A glutamate on an exposed loop of the target, a bacterial UPF0235 protein (GWN00_26700), was held by both chains of the starting antibody Fv. All structures and binding outcomes described here were computed, not measured.

Target sequence: MQKFKITNAEGGAAFQVMVTPNANTNQLIGKENDVVQIDLKVVSNHAAIDRALVAFLAEKLGLSLEKIAITAGKSVEKRVVIVMGITPEEVEERLFR

Starting Fv: VH: EVQLQQSGAELVRPGASVKLSCKASGYTFTDHNMHWVKQTPVHGLEWIGAIIIPFLVAVYNQKFKGKATLTADISSTTAYMELRSLTSEDSAVYFCISSSYYGAKAYWGQGTTLTVSS VL: DIVMTQSPSSLAVSAGEKVTLSCKSSQSLYAPGKKENLLAWYQQKPGLSPTLLIYWASKRSSGVPDRFTGSGSGTDFTLTITSVQAEDLAVYYCKQYFDVPTFGGGTKLEIK

The predicted pose of the binder on its target:
């Protein structure tokens, strides 16, 4: 069973996301190897992916856009996401419950 | 015994940069995040930001974006804060804080006094 | 940002007296996913670093004497010291970590 790993950031949470761009819809696919898998209907461009990812997560988590920060991971599609004003448990609940 | 040993007091000129360090021991470095706090008589305690050690990424109080840069070196179990373009407003005591378990474990360094003198 | 308001700003009491320190937040600190109020109390003795007294509003940190009790929920929180001792001379800060962490202005406790 794959565990979803969310780090407590004291006042927020941090987790990894893998984005598949050029998808037909924006959707949460699931998790694999502690990384959240997300399809986005967006071209494969860093800035476009970041904007679409922030918007998707803001809606999914019920957070305003300024609560979400994305930092580059090791690849174009992989990100570390930091969200403020929400606990790791609530992130998991809102994404996967 | 958890210890956070901060670098020594700094006396610097306006416009310079300074890099403060915080050496951690007595726990698994990647199990905690490292926070930084500024203390002044006028403003009290202000959270600057934190470095999320497992990912080596930083989050900042908006007030300190552009002023502070947080980094860490896992192999030396040391966290760093660089402060740039120093002014007298940056004169303060700066603390590093190791925090885990939703704040149930929090350990403070001894503080580093920074004096910015024209 | 969540504003943390502490009262009183200072007080002086005799040893053995009970004191109650107030901390109020501009919004609720209750985190339903954790089922805890994300509030801490710190003690800073003169010339020293702060030390953690209370986490999650009411849990004593390891080694903290029983005379320190945290209580409250939502937006209203209290630190009670039931028999103040000379060593309790300090400034007491509350801190929220529900969102971007912020501190109260502190309460200075003096022993007559």

Numbering runs sequentially along each chain, with HC marking the antibody's heavy chain and LC its light chain. That glutamate, target E10, formed a salt bridge with LC K95 and hydrogen bonds with HC H35 and S99. Nearby, CDR-H2 lay across the target's strands, while HC Y102 reached target N8 and E89.

## Mutant 1: HC A104I, LC K34I, LC F98R

This mutant's affinity was estimated to be higher than that of the starting design. In CDR-L3, LC F98 had only grazed the target, whereas arginine formed a salt bridge with target E90 on an acidic helix. In CDR-L1, LC I34 rested against target E89, which the lysine had hardly reached. HC 104 made no lasting contact either way. The new charge pair was a plausible source of the gain, though it was not isolated. All three substitutions were carried forward.

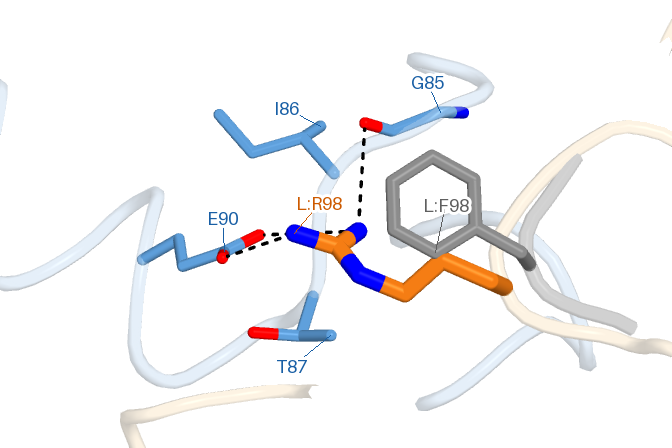
LC F98R near target G85, I86, T87 and E90, with the old side chain gray, the new one orange and the target's residues blue. Only one of the repeated predictions is pictured each time, with dashes for its possible hydrogen bonds; some don't hold up in repeat predictions, and the text doesn't count them.

## Mutant 2: LC Y97T, R98A, V100A

The mutant looked like a worse binder than the best design so far in the predictions. LC A98 could not bridge to target E90, and LC A100 gave up most of valine's hydrophobic contact with target M84. LC T97 still touched target E10 and kept the backbone hydrogen bond to G11, so the two alanines seemed the likelier causes.

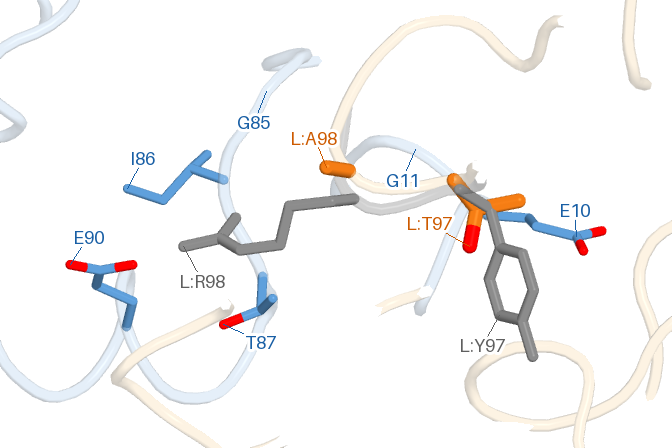
LC R98A and Y97T with target E10, G11 and E90.

## Mutant 3: HC V59I, LC Y97W

In the modelling, these substitutions appeared to compromise binding. HC I59 met target I82 and M84 just as valine had, and LC W97 kept tyrosine's contacts with target E10 and G11. Both side chains grew without finding new partners, but the contacts did not explain the decline.

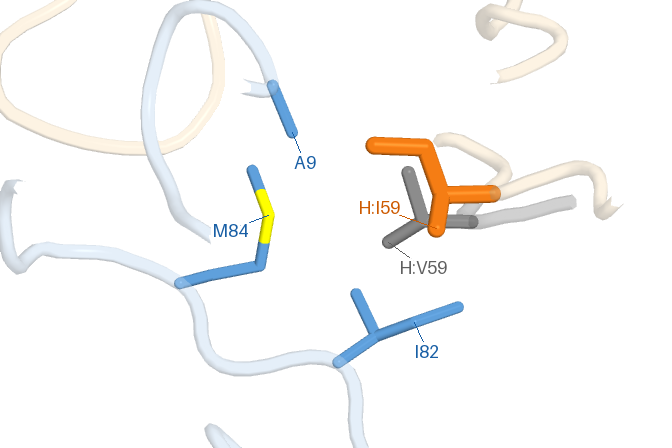
HC V59I beside target A9, I82 and M84.

## Mutant 4: HC Y101F, Y102V, G103K

Following these CDR-H3 substitutions, the complex showed impaired predicted binding. Both tyrosines had hydrogen-bonded to target E89, which neither replacement could do. HC F101 stayed against target N8, but HC V102 lost all of its predecessor's contacts, and HC K103 found no partner. HC S99 also released target E10, suggesting that the loop as a whole sat less well.

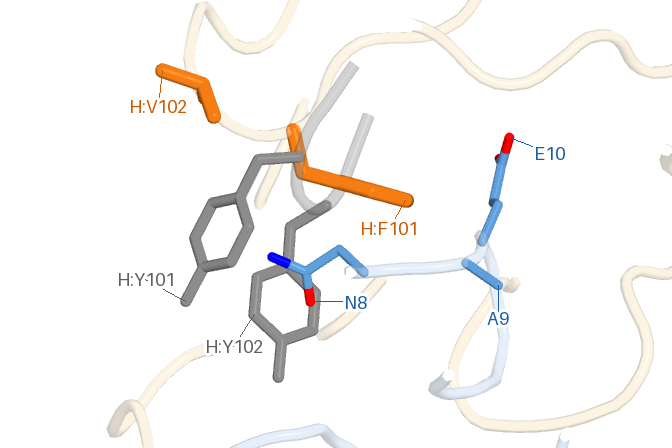
HC Y102V and Y101F near target N8, A9 and E10, with the old binder laid onto the new pose.

## Mutant 5: HC Y102F, LC L38M

Owing to this pair, the modelled complex weakened greatly. HC F102 still lay against target N8, P88 and E89, but it lacked the hydroxyl that had bonded to E89 and no longer touched T87. LC M38 lost leucine's faint contact with target T87. The missing hydrogen bond may have mattered, although these small changes did not fully explain so large a drop.

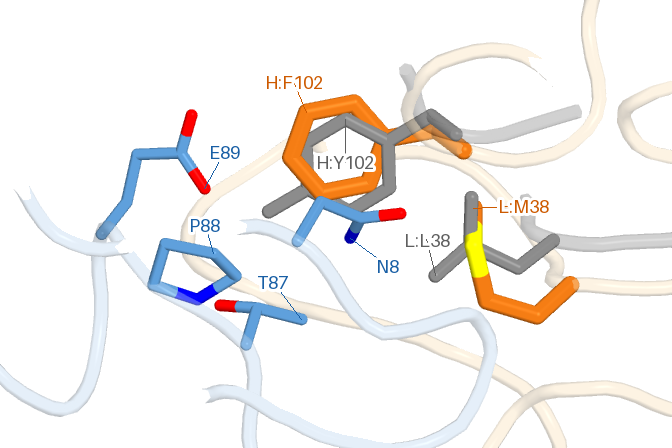
HC Y102F and LC L38M with target N8, T87, P88 and E89.

## Mutant 6: HC S99G, Y102V

Affinity was estimated to be lower than that of the best design so far. Glycine removed the HC S99 hydrogen bond to target E10. HC V102 kept a backbone hydrogen bond to target N8 but could not span the surface out to P88 and E89. A new contact between LC P101 and target E10 apparently did not compensate.

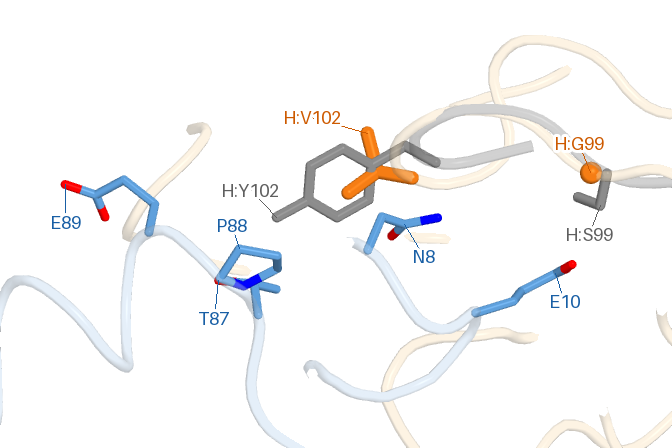
HC Y102V and S99G with target N8, E10, P88 and E89.

## Mutant 7: HC Y101E, LC Y97T

Computationally, this looked like a better binder than the best design so far. HC E101 stayed against target N8 but lost tyrosine's hydrogen bond to E89. LC T97 preserved the contacts with target E10 and G11, consistent with a backbone bond that needs no aromatic ring. Elsewhere, HC I52 gained contact with target A14, while HC H35 and Y102 drew away from target E10 and T87, respectively. The contacts offered no clear reason for the gain. Both substitutions were carried forward.

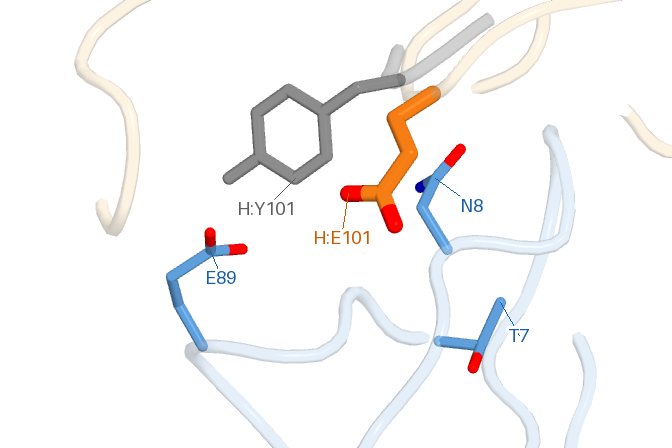
HC Y101E beside target T7, N8 and E89.

## Mutant 8: HC E101Y, LC T97Y, LC R98F

These reversions appeared to compromise predicted binding severely. HC Y101 touched target T7 and N8, LC Y97 kept the usual contacts, and HC H35 regained its hold on target E10. However, LC F98 gave up the salt bridge to target E90, and both HC W47 and LC V100 left target M84. Undoing the previous gain while also removing the arginine probably accounted for the size of the loss.

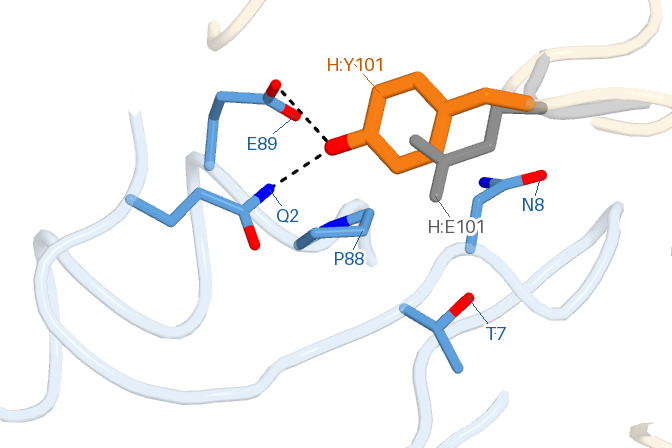
HC E101Y with target T7, N8, P88 and E89.

## Mutant 9: HC F55V, LC G33Y, LC R98N

After these substitutions, the complex showed poorer computed binding. In CDR-H2, HC V55 kept phenylalanine's contact with target V80 but traded A14 for F4. LC Y33 spread across target E89, E90 and E93, where glycine had hardly made contact. Neutral LC N98 lost the bridge to target E90, so the added surface apparently did not make up for the missing charge and the smaller HC side chain.

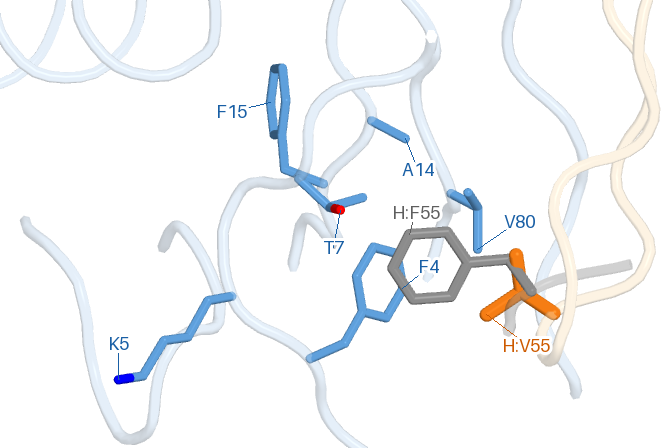
HC F55V among target F4, A14, F15 and V80.

## Mutant 10: HC E101K, HC Y102H, LC P101V

With these three substitutions, the complex was predicted to weaken. HC K101 added a salt bridge to target E89. HC H102 hydrogen-bonded to target N8 and E89 but touched T87 in place of tyrosine's contact with P88. LC V101, like proline, stayed at the margin. The contacts did not clearly explain the result, and a new salt bridge was no guarantee of improvement.

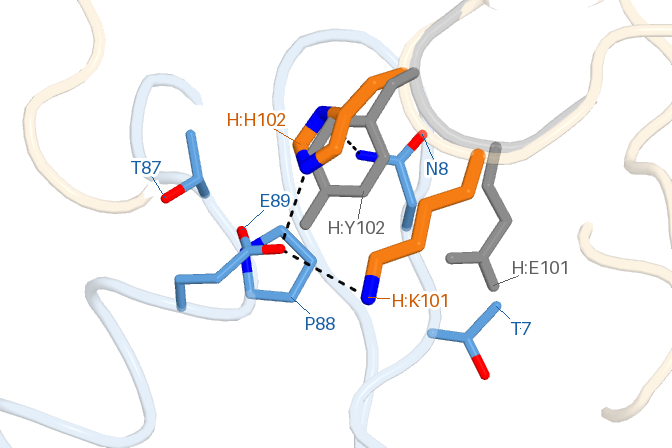
HC Y102H and E101K with target N8, T87, P88 and E89.

## Mutant 11: HC P54V, LC R98V, LC V100A

The estimated affinity fell below that of the best design so far. HC V54 merely brushed target T7, where proline had made no lasting contact. LC V98 forfeited the bridge to target E90, and LC A100 was too short to cover target M84. The same two losses had accompanied the decline of mutant 2.

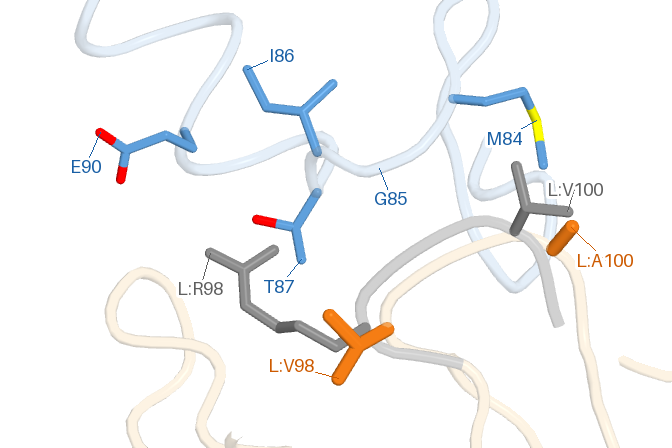
LC R98V and V100A near target M84, G85 and E90.

## Mutant 12: HC A58Y, LC R98N

This looked like a much worse binder in the predictions. HC Y58 reached target I82 no better than alanine, and LC N98 again lacked the bridge to target E90. Although HC F55 picked up target T7 and F15, HC W47, HC V59 and LC V100 all lost target M84. Uncovering that methionine may have deepened the drop, as in mutant 8.

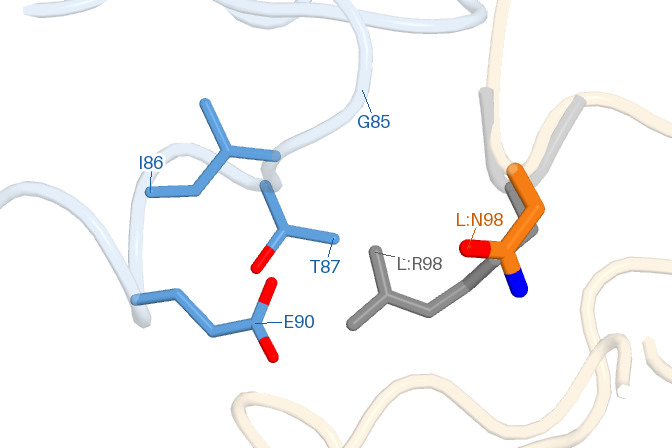
LC R98N with target G85, I86, T87 and E90.

## Mutant 13: HC F55D, S99P

In the calculations, this pair appeared to damage binding badly. HC D55 lost target A14 and set a carboxylate against hydrophobic V80, probably a costly place for a charge. HC P99 touched target E10 but could not hydrogen-bond to it as serine had. HC N33 also lost its bond to the target N8 backbone, and HC I52 left target A9.

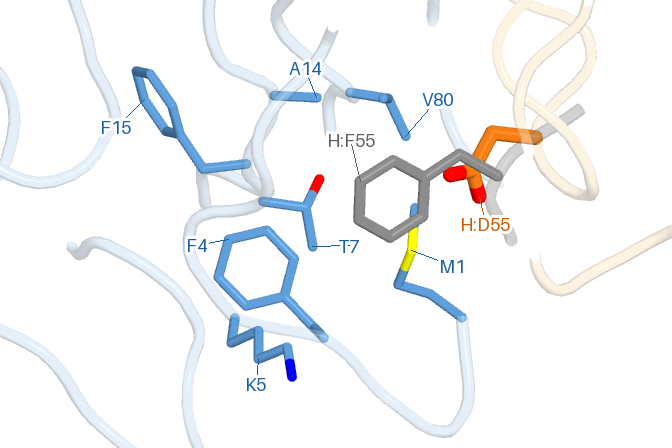
HC F55D among target F4, A14, F15 and V80.

## Mutant 14: HC A58T, LC R98A

Following these substitutions, predicted binding was impaired. HC T58, like alanine, only skimmed target I82, while LC A98 removed the bridge to target E90. HC W47 and I52 also slipped from target M84 and A14, respectively. Every mutant that replaced this arginine fared worse, which supported a role for its charge, although each carried other substitutions.

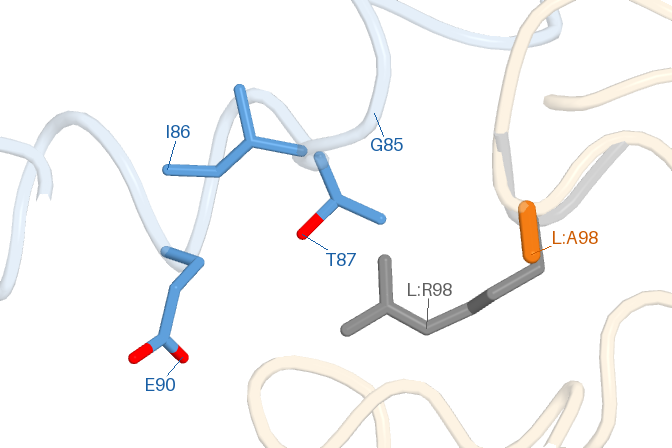
LC R98A near target G85, I86, T87 and E90.

## Mutant 15: HC F55V, LC T97A, LC D99I

Owing to these substitutions, the predicted complex weakened sharply. No reliable pose emerged, so the new contacts were unknown. Previously, HC F55 had covered target A14 and V80, and LC T97 had met target E10 and G11. LC D99 had formed a salt bridge with target K67 and a hydrogen bond to the G85 backbone. Isoleucine can supply neither, making it a plausible but unproven cause.

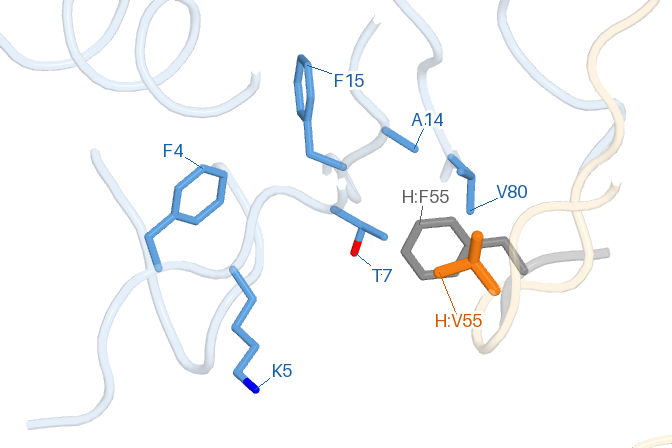
HC F55V with target F4, A14, F15 and V80.

## What the target wants

The best design overall was mutant 7, combining HC Y101E and A104I with LC K34I, Y97T and F98R. It was predicted to bind far better than the start, with a confidently modelled interface.

Final Fv: VH: EVQLQQSGAELVRPGASVKLSCKASGYTFTDHNMHWVKQTPVHGLEWIGAIIIPFLVAVYNQKFKGKATLTADISSTTAYMELRSLTSEDSAVYFCISSSEYGIKAYWGQGTTLTVSS VL: DIVMTQSPSSLAVSAGEKVTLSCKSSQSLYAPGIKENLLAWYQQKPGLSPTLLIYWASKRSSGVPDRFTGSGSGTDFTLTITSVQAEDLAVYYCKQTRDVPTFGGGTKLEIK

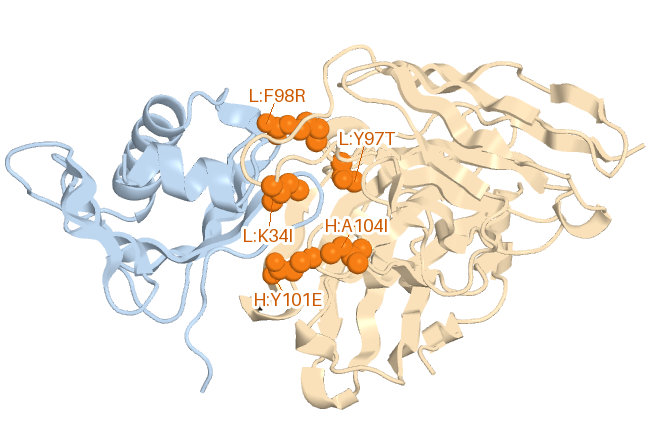
The whole final complex, with the target pale blue, the binder pale orange and the side chains that differ from the start as orange spheres.

The predictions favored complementary polar partners across the target's loops and helices: LC K95 and HC S99 for target E10, LC R98 for target E90, and LC D99 for target K67 and the G85 backbone. At HC 102 they favored tyrosine, whose ring lay against target N8 and P88 while its hydroxyl bonded to E89. LC 97 bound target G11 through its backbone, and a small threonine sufficed.

Along the strands, the predictions favored hydrophobic cover: HC I52, F55, V57 and V59 over target A14, V80 and I82, with HC W47, HC V59 and LC V100 around target M84. Since substitutions always came in groups, individual preferences remained inferences. The changes to avoid appeared to be removing the charge at LC 98 or 99, replacing HC S99 or Y102, shrinking or charging HC F55, and uncovering target M84.